User: Which surface of this putative bacterial acyl-carrier protein does the nanobody cover?

Target: MSQRFRPAVREFIAENFLFRADAEIADDQSLLESGVMDSTGVLELIAFLETSYGISIEDEEIIPQNLDSVDAMTNYLARKLPVAA

Starting nanobody: EVQLVESGGGLVQPGGSLRLSCAASGFTFSIFLMSWVRQAPGKGLEWIGRINFKGRTKYNPSLKSLVTISRDNSKNTLYLQMNSLRAEDTATYYCARQDVLTLFLGGSGIDALDYWGQGTTVTVSS

Predicted structure:
């Protein structure tokens, strides 16, 4: 379930892309189309996900389907960190 | 000003080895992906491989056993080690830069490279 990840992902986006802890973004809102994603933003997003969740993100995984929204990131994290069987 | 300057090219005998360098300046080297690309005389560009900002490499499968890409972020330098060289490896070798955002935008291969060096020529001949 993606609820494991949504609070932290929303907070990161609010603080690092919107520069306000109380900022809101729709979970399906594209970071690219919103104009908030740039080169530094991609790097910070990768560092956040790798550090917070202990994962390694391959270059081929740095794509909008995985990273361009709260929804994308939470689904990506669920694939990388399945609930232990 | 972004600058990439390759060096280390020259004449080498078949079976020999050569290490090329690419000195980078004018940008934060450590956060960019870097690629090596070559062009044999009269041929198109051939992507050799890439090293990302974390030091992980990907290679053209046809060249994977012959090349090693590395970087030294403290010296702002990209390297290409080539071994067991053959006449078909004669080419001009370019280093080129790739912004991580281009991965995100779907850019791939040579089209994702925004700044290129002038090239250094490697000739493999007896």
């Amino acid at each position: 379930m993606s609820q494991r990840f949504r609070p932290a992902v929303r907070e990161f986006i609010a603080e690092n892309f919107l520069f306000r802890a109380d900022a809101e973004i729709a979970d399906d809102q594209s970071l690219l189309e919103s104009g908030v994603m740039d080169s530094t933003g991609v790097l910070e997003l990768i560092a956040f996900l790798e550090t917070s969740y202990g994962i390694s993100i391959e270059d081929e995984e740095i794509i909008p389907q995985n990273l361009d929204s709260v929804d994308a990131m939470t689904n990506y994290l669920a694939r990388k960190l399945p609930v232990a069987a | 000003e972004v600058q990439l300057v390759e060096s280390g090219g020259g004449l080498v005998q078949p079976g020999g080895s050569l290490r090329l360098s690419c000195a980078a300046s004018g940008f934060t080297f450590s956060i960019f992906l870097m690629s090596w690309v070559r062009q044999a005389p009269g041929k198109g560009l051939e992507w050799i491989g890439r090293i990302n900002f974390k030091g992980r490499t990907k290679y053209n499968p046809s060249l994977k056993s012959l090349v090693t890409i590395s970087r030294d972020n403290s010296k702002n330098t990209l390297y290409l080690q080539m071994n067991s060289l053959r006449a078909e490896d004669t080419a001009t070798y370019y280093c080129a830069r790739q912004d991580v955002l281009t991965l995100f935008l779907g850019g791939s291969g040579i089209d994702a490279l925004d700044y290129w060096g002038q090239g250094t020529t490697v000739t493999v001949s007896s």

Expert: It covers a hydrophobic patch of helices and loops, including target L32, V42, L43 and I62, and an acidic stretch comprising target E50, E58 and D59. All structures and outcomes here are computed, with no experiment behind them. Numbering is sequential along each chain, and mutations always refer to the binder.

User: With that design as the baseline, how would L33R/L101F change engagement with the target?

Expert: It weakens predicted engagement. In CDR1, L33 only grazes target D59, whereas R33 forms salt bridges to target E50 and D59. In CDR3, F101 trades target D38 for L32 and V42. The binder shifts, and its K54 loses a salt bridge to target E50, so the new pairings may cost established ones.

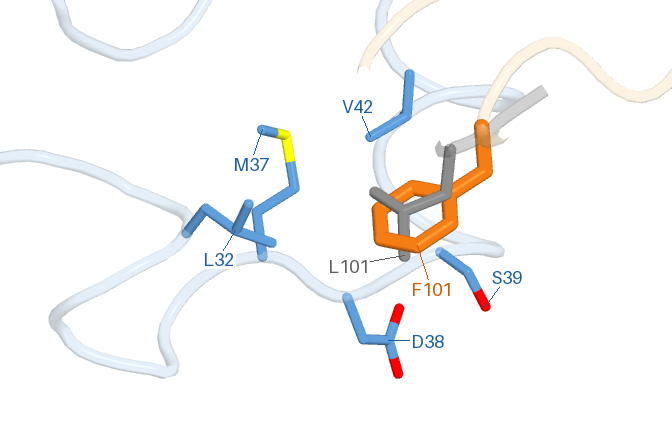
L101F is shown with the old side chain gray, the new one orange, and target L32, D38, S39 and V42 blue. These views use one predicted model apiece and draw its polar contacts as dashes; only those that persist from model to model count as bonds in the text.

User: Would L103I/F104L be a gain or a loss for binding?

Expert: A predicted loss. In CDR3, I103 keeps target I62 but loses D59. L104 retains much of phenylalanine's hydrophobic footprint, but gives up target V42, D68 and a backbone hydrogen bond to I62. Either mutation could be responsible.

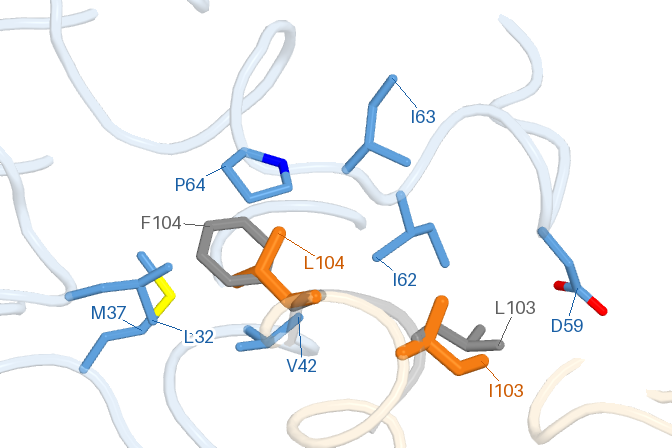
L103I/F104L is shown beside target V42, D59 and I62.

User: Is N52L/F53G worse at binding than the baseline?

Expert: Yes, it is predicted to be far worse, with no reliable placement. In CDR2, leucine cannot reproduce N52's hydrogen bond to target D59, and glycine removes the ring resting on target L43. Both losses plausibly matter.

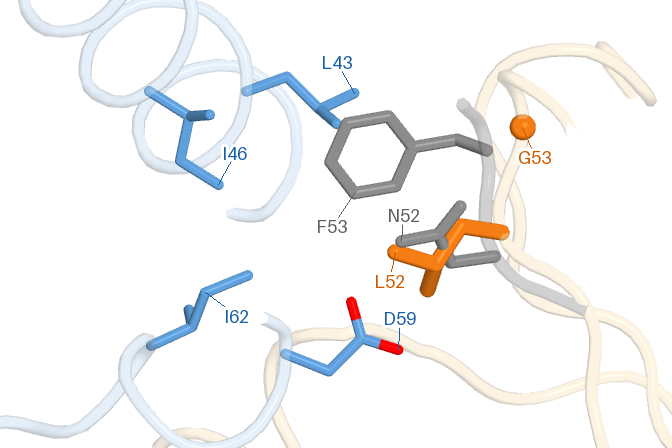
N52L/F53G is overlaid on the baseline pose near target L43 and D59.

User: Does F104N bind less well than the baseline?

Expert: Yes, far less well in the prediction, which finds no convincing pose. F104 nestles among target L32, M37, V42, I62, I63, P64 and L67. A small polar amide probably suits those greasy surroundings poorly.

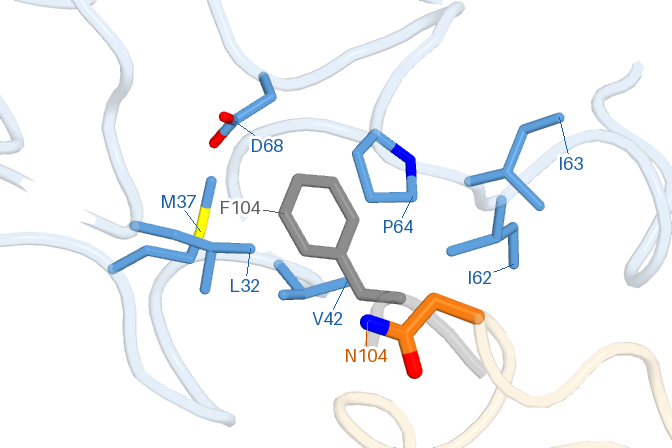
F104N is overlaid on the baseline pose among target M37, V42, I62 and P64.

User: Does D99Y/L101F/L105I improve recognition?

Expert: No, predicted recognition worsens sharply. In the baseline's CDR3, D99 hydrogen-bonds to target S39, L101 meets target D38 and S39, and L105 touches target L32. Two new rings may crowd this area, but the mutant's placement is too uncertain to tell.

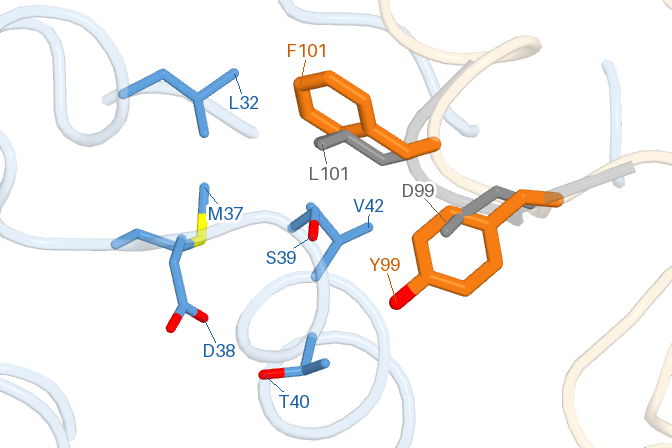
D99Y and L101F appear near target D38, S39 and T40.

User: Is binding impaired by R56K?

Expert: No, predicted binding is about the same. Either side chain at this CDR2 position forms a salt bridge with target E58, suggesting that positive charge suffices. The baseline keeps R56.

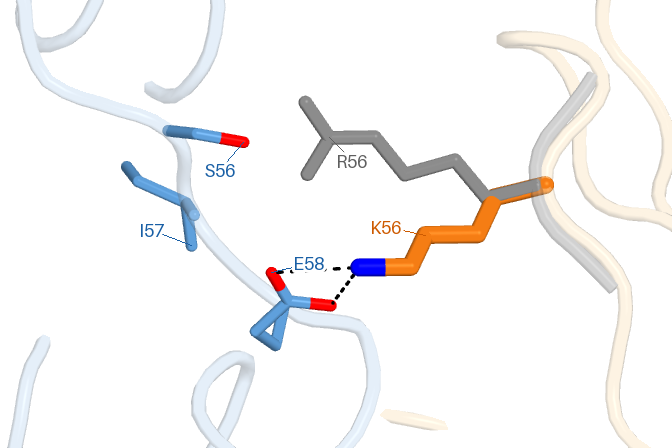
R56K appears beside target S56, I57 and E58.

User: How would F53H/V100A/L103D change engagement?

Expert: It greatly weakens modelled engagement, leaving no dependable pose. Histidine is more polar than the ring on target L43, alanine offers less to target V42 and L43, and aspartate replaces a leucine beside target D59 and I62. Lost packing and charge repulsion may both contribute.

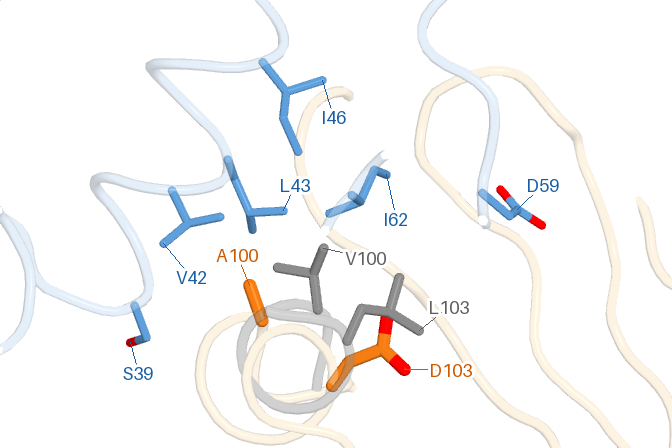
V100A and L103D are drawn with target V42, L43, D59 and I62.

User: Would I31M/L103F/S108D be a gain or a loss?

Expert: A predicted gain, and this mutant becomes the baseline. Flexible M31 in CDR1 keeps target L43 and adds T40. F103 meets target D59 and I62 as leucine does, but with a broader face. Binder position 108 makes no lasting contact either way. Their separate contributions are unresolved here.

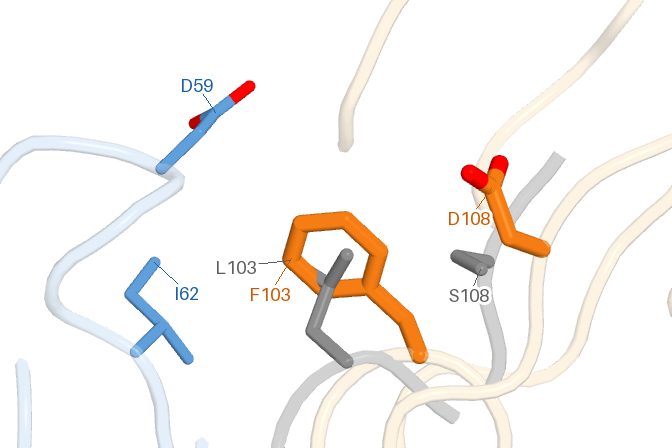
L103F and S108D are drawn with target D59 and I62.

User: Is F53W worse at binding than this baseline?

Expert: No, it is predicted to be better and is carried forward. Tryptophan keeps phenylalanine's contacts with target L43 and I46 and also reaches I62. The larger ring probably covers the hydrophobic patch more fully.

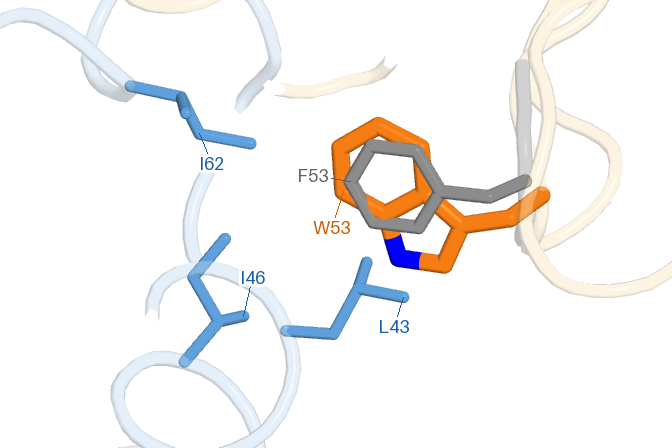
F53W is shown with target L43, I46 and I62.

User: Does M31I/F103V/F104L bind less well than the baseline?

Expert: Yes, predicted binding falls steeply. I31 loses target T40, V103 loses target D59, and L104 loses target V42. All three remain hydrophobic, so reduced reach is a plausible cause.

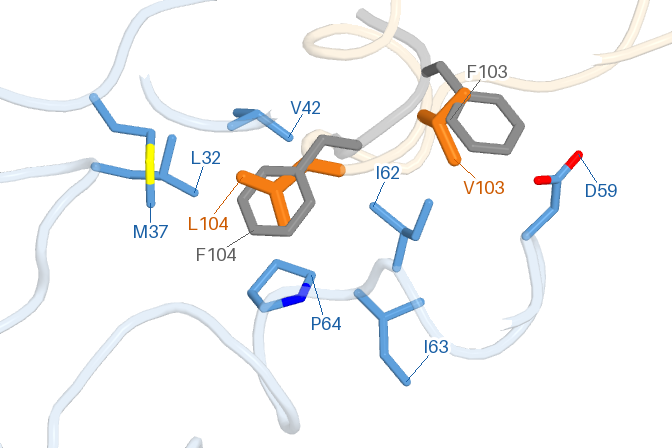
F103V and F104L appear with target V42, D59 and I62.

User: Does M31I/V100I/D108S improve recognition?

Expert: No, computed recognition is far worse. I31 again loses target T40, while I100 adds target S39 to V42 and L43. Binder position 108 still has no stable partner. These small contact changes do not explain so large a drop.

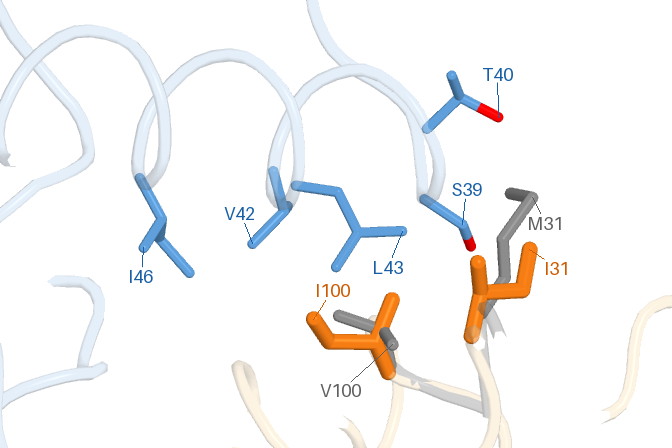
M31I and V100I appear with target S39, T40, V42 and L43.

User: Is binding impaired by F103L?

Expert: Yes, predicted binding is impaired. Leucine still touches target D59 and I62, but neighboring contacts rearrange, with binder F104 losing target V42, for example. This lone reversion shows that F103 contributes, perhaps by filling space and steadying CDR3.

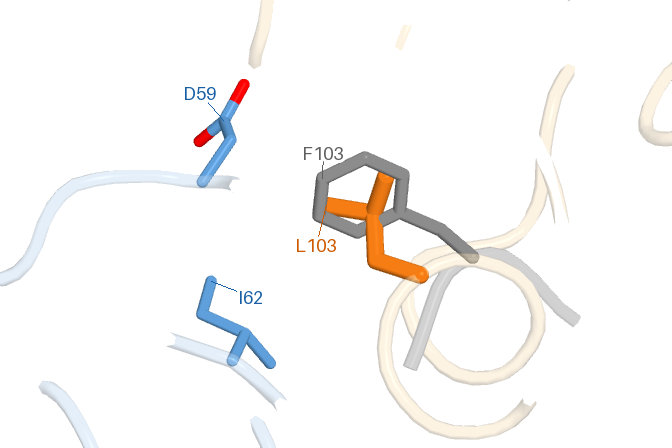
F103L is shown beside target D59 and I62.

User: How would Q98I/F104L change engagement?

Expert: It strengthens predicted engagement, and both mutations join the baseline. Binder position 98 has no persistent target contact before or after, while L104 loses target L32 but keeps the rest of its hydrophobic cluster. Elsewhere, binder F32 gains target L43, binder M31 leaves target T40, and binder W53 trades target L43 for a hydrogen bond to E50. Since F104L also appears in two losing mutants, its effect may depend on its neighbors, or I98 may help by reshaping the loop.

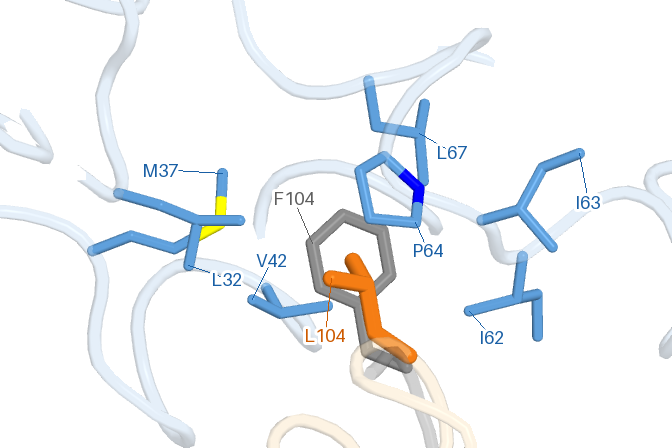
F104L is shown among target L32, M37, V42, I62 and L67.

User: Is M31I/F32Y/W53F worse at binding than the baseline?

Expert: Yes, far worse by prediction. Both CDR1 positions still touch target L43, but F53 loses target I62 and cannot donate tryptophan's hydrogen bond to target E50. That is the visible loss, though the CDR1 mutations may share the blame.

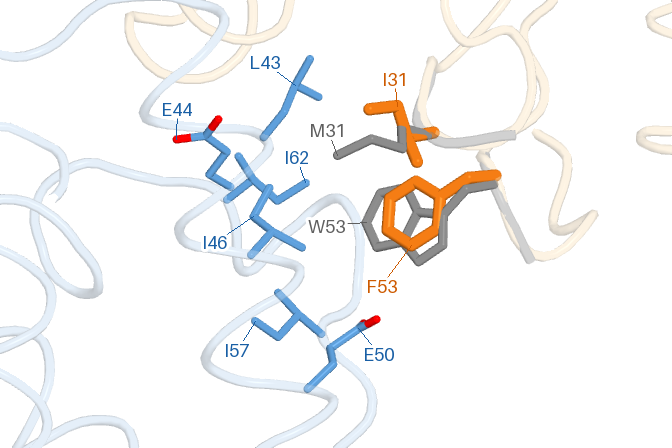
M31I and W53F are drawn with target L43, I46, E50 and I62.

User: Does L101I bind less well than the baseline?

Expert: Yes, it is expected to bind less well. Isoleucine keeps target D38 and S39 but swaps M37 for L32, and binder L104 also loses target M37. Branching nearer the backbone may disturb how these side chains fit together.

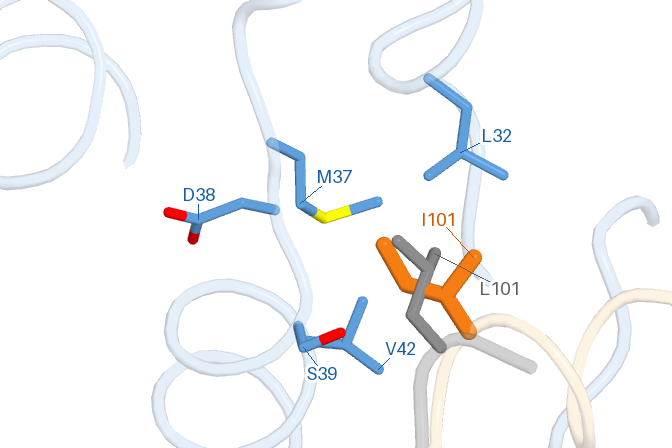
L101I appears with target L32, M37, D38 and S39.

User: Does V100L improve recognition?

Expert: No, modelled recognition worsens. Leucine keeps target V42 and L43 but loses S39, while binder L101 and L104 lose target M37 and V42, respectively. The longer side chain may nudge CDR3 out of place.

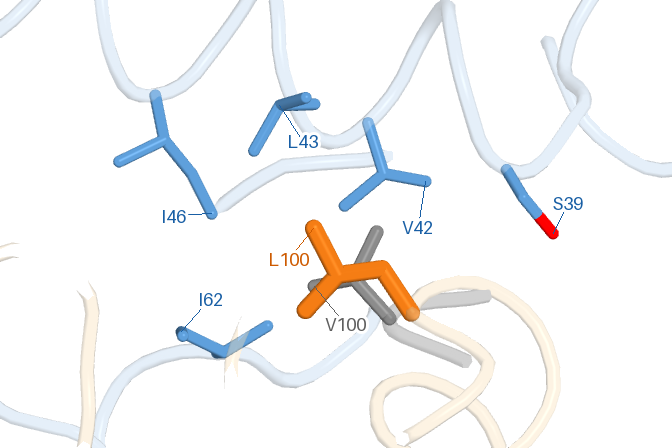
V100L appears with target S39, V42 and L43.

User: Is binding impaired by W53Y?

Expert: Yes, the prediction is weaker binding. Tyrosine preserves the hydrogen bond to target E50 but loses I46 and I62. The polar contact alone seems insufficient without tryptophan's broad hydrophobic face.

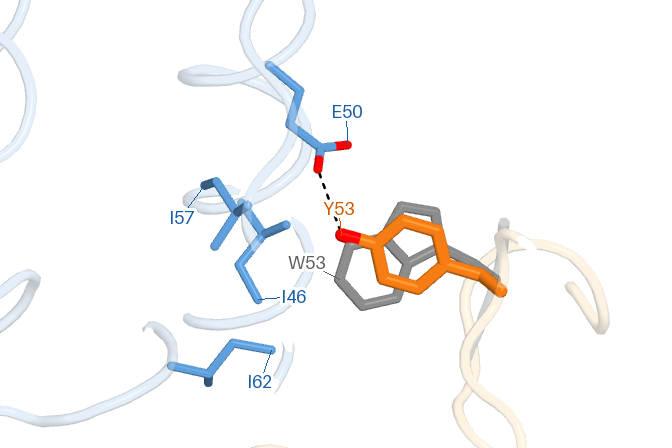
W53Y is drawn with target I46, E50 and I62.

User: And is binding impaired by R50Y/F103L?

Expert: Yes, predicted binding is severely impaired. In CDR2, Y50 replaces a salt bridge to target D59 with a hydrogen bond and packing. L103 loses target D59 and only brushes I62. A new salt bridge from binder K58 to target E60 does not compensate. F103L is unfavorable alone in an earlier baseline, and removing the positive charge probably adds to the cost.

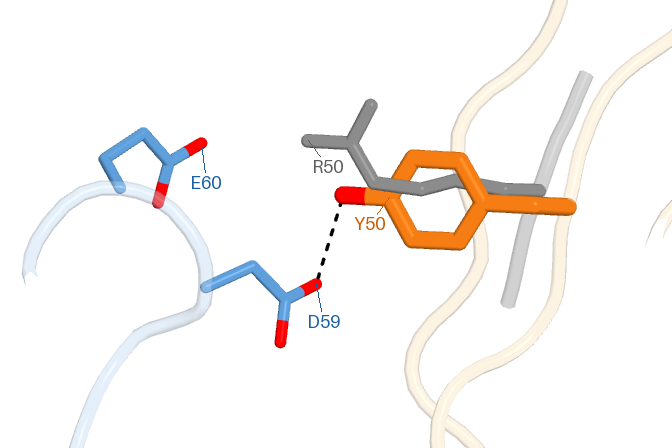
R50Y is shown beside target D59 and E60.

User: Which design comes out best overall?

Expert: The one carrying I31M/F53W/Q98I/L103F/F104L/S108D. It is predicted to bind far better than the start, with a confidently modelled interface.

Its sequence: EVQLVESGGGLVQPGGSLRLSCAASGFTFSMFLMSWVRQAPGKGLEWIGRINWKGRTKYNPSLKSLVTISRDNSKNTLYLQMNSLRAEDTATYYCARIDVLTFLLGGDGIDALDYWGQGTTVTVSS

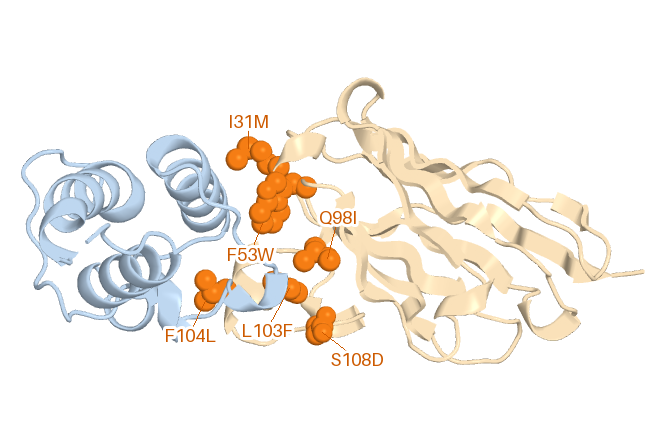
The final complex shows the target pale blue, the binder pale orange, and side chains that differ from the start as orange spheres.

User: What does this target want from a binder?

Expert: The predictions favor closely fitted hydrophobic side chains flanked by positive charge. Binder W53 spans target I46 and I62 while hydrogen-bonding to E50, and binder F103 covers target D59 and I62. Binder position 104 suits a hydrophobe against target M37, V42 and P64, with leucine favored in the company of binder I98. Shape matters too, since binder V100 and L101 each outperform a close relative. Binder M31 and F32 cover target L43, although the individual benefits of binder M31, I98 and D108 remain unresolved.

On the polar side, binder R50, K54 and R56 pair with target D59, E50 and E58, respectively, and lysine also serves at binder position 56. Binder N52 and D99 add hydrogen bonds to target D59 and S39.

The predictions argue against a small polar residue at binder position 104 and smaller side chains at 53 or 103. More tentatively, from combined mutations, they discourage removing the partners of target D59 or placing negative charge beside it.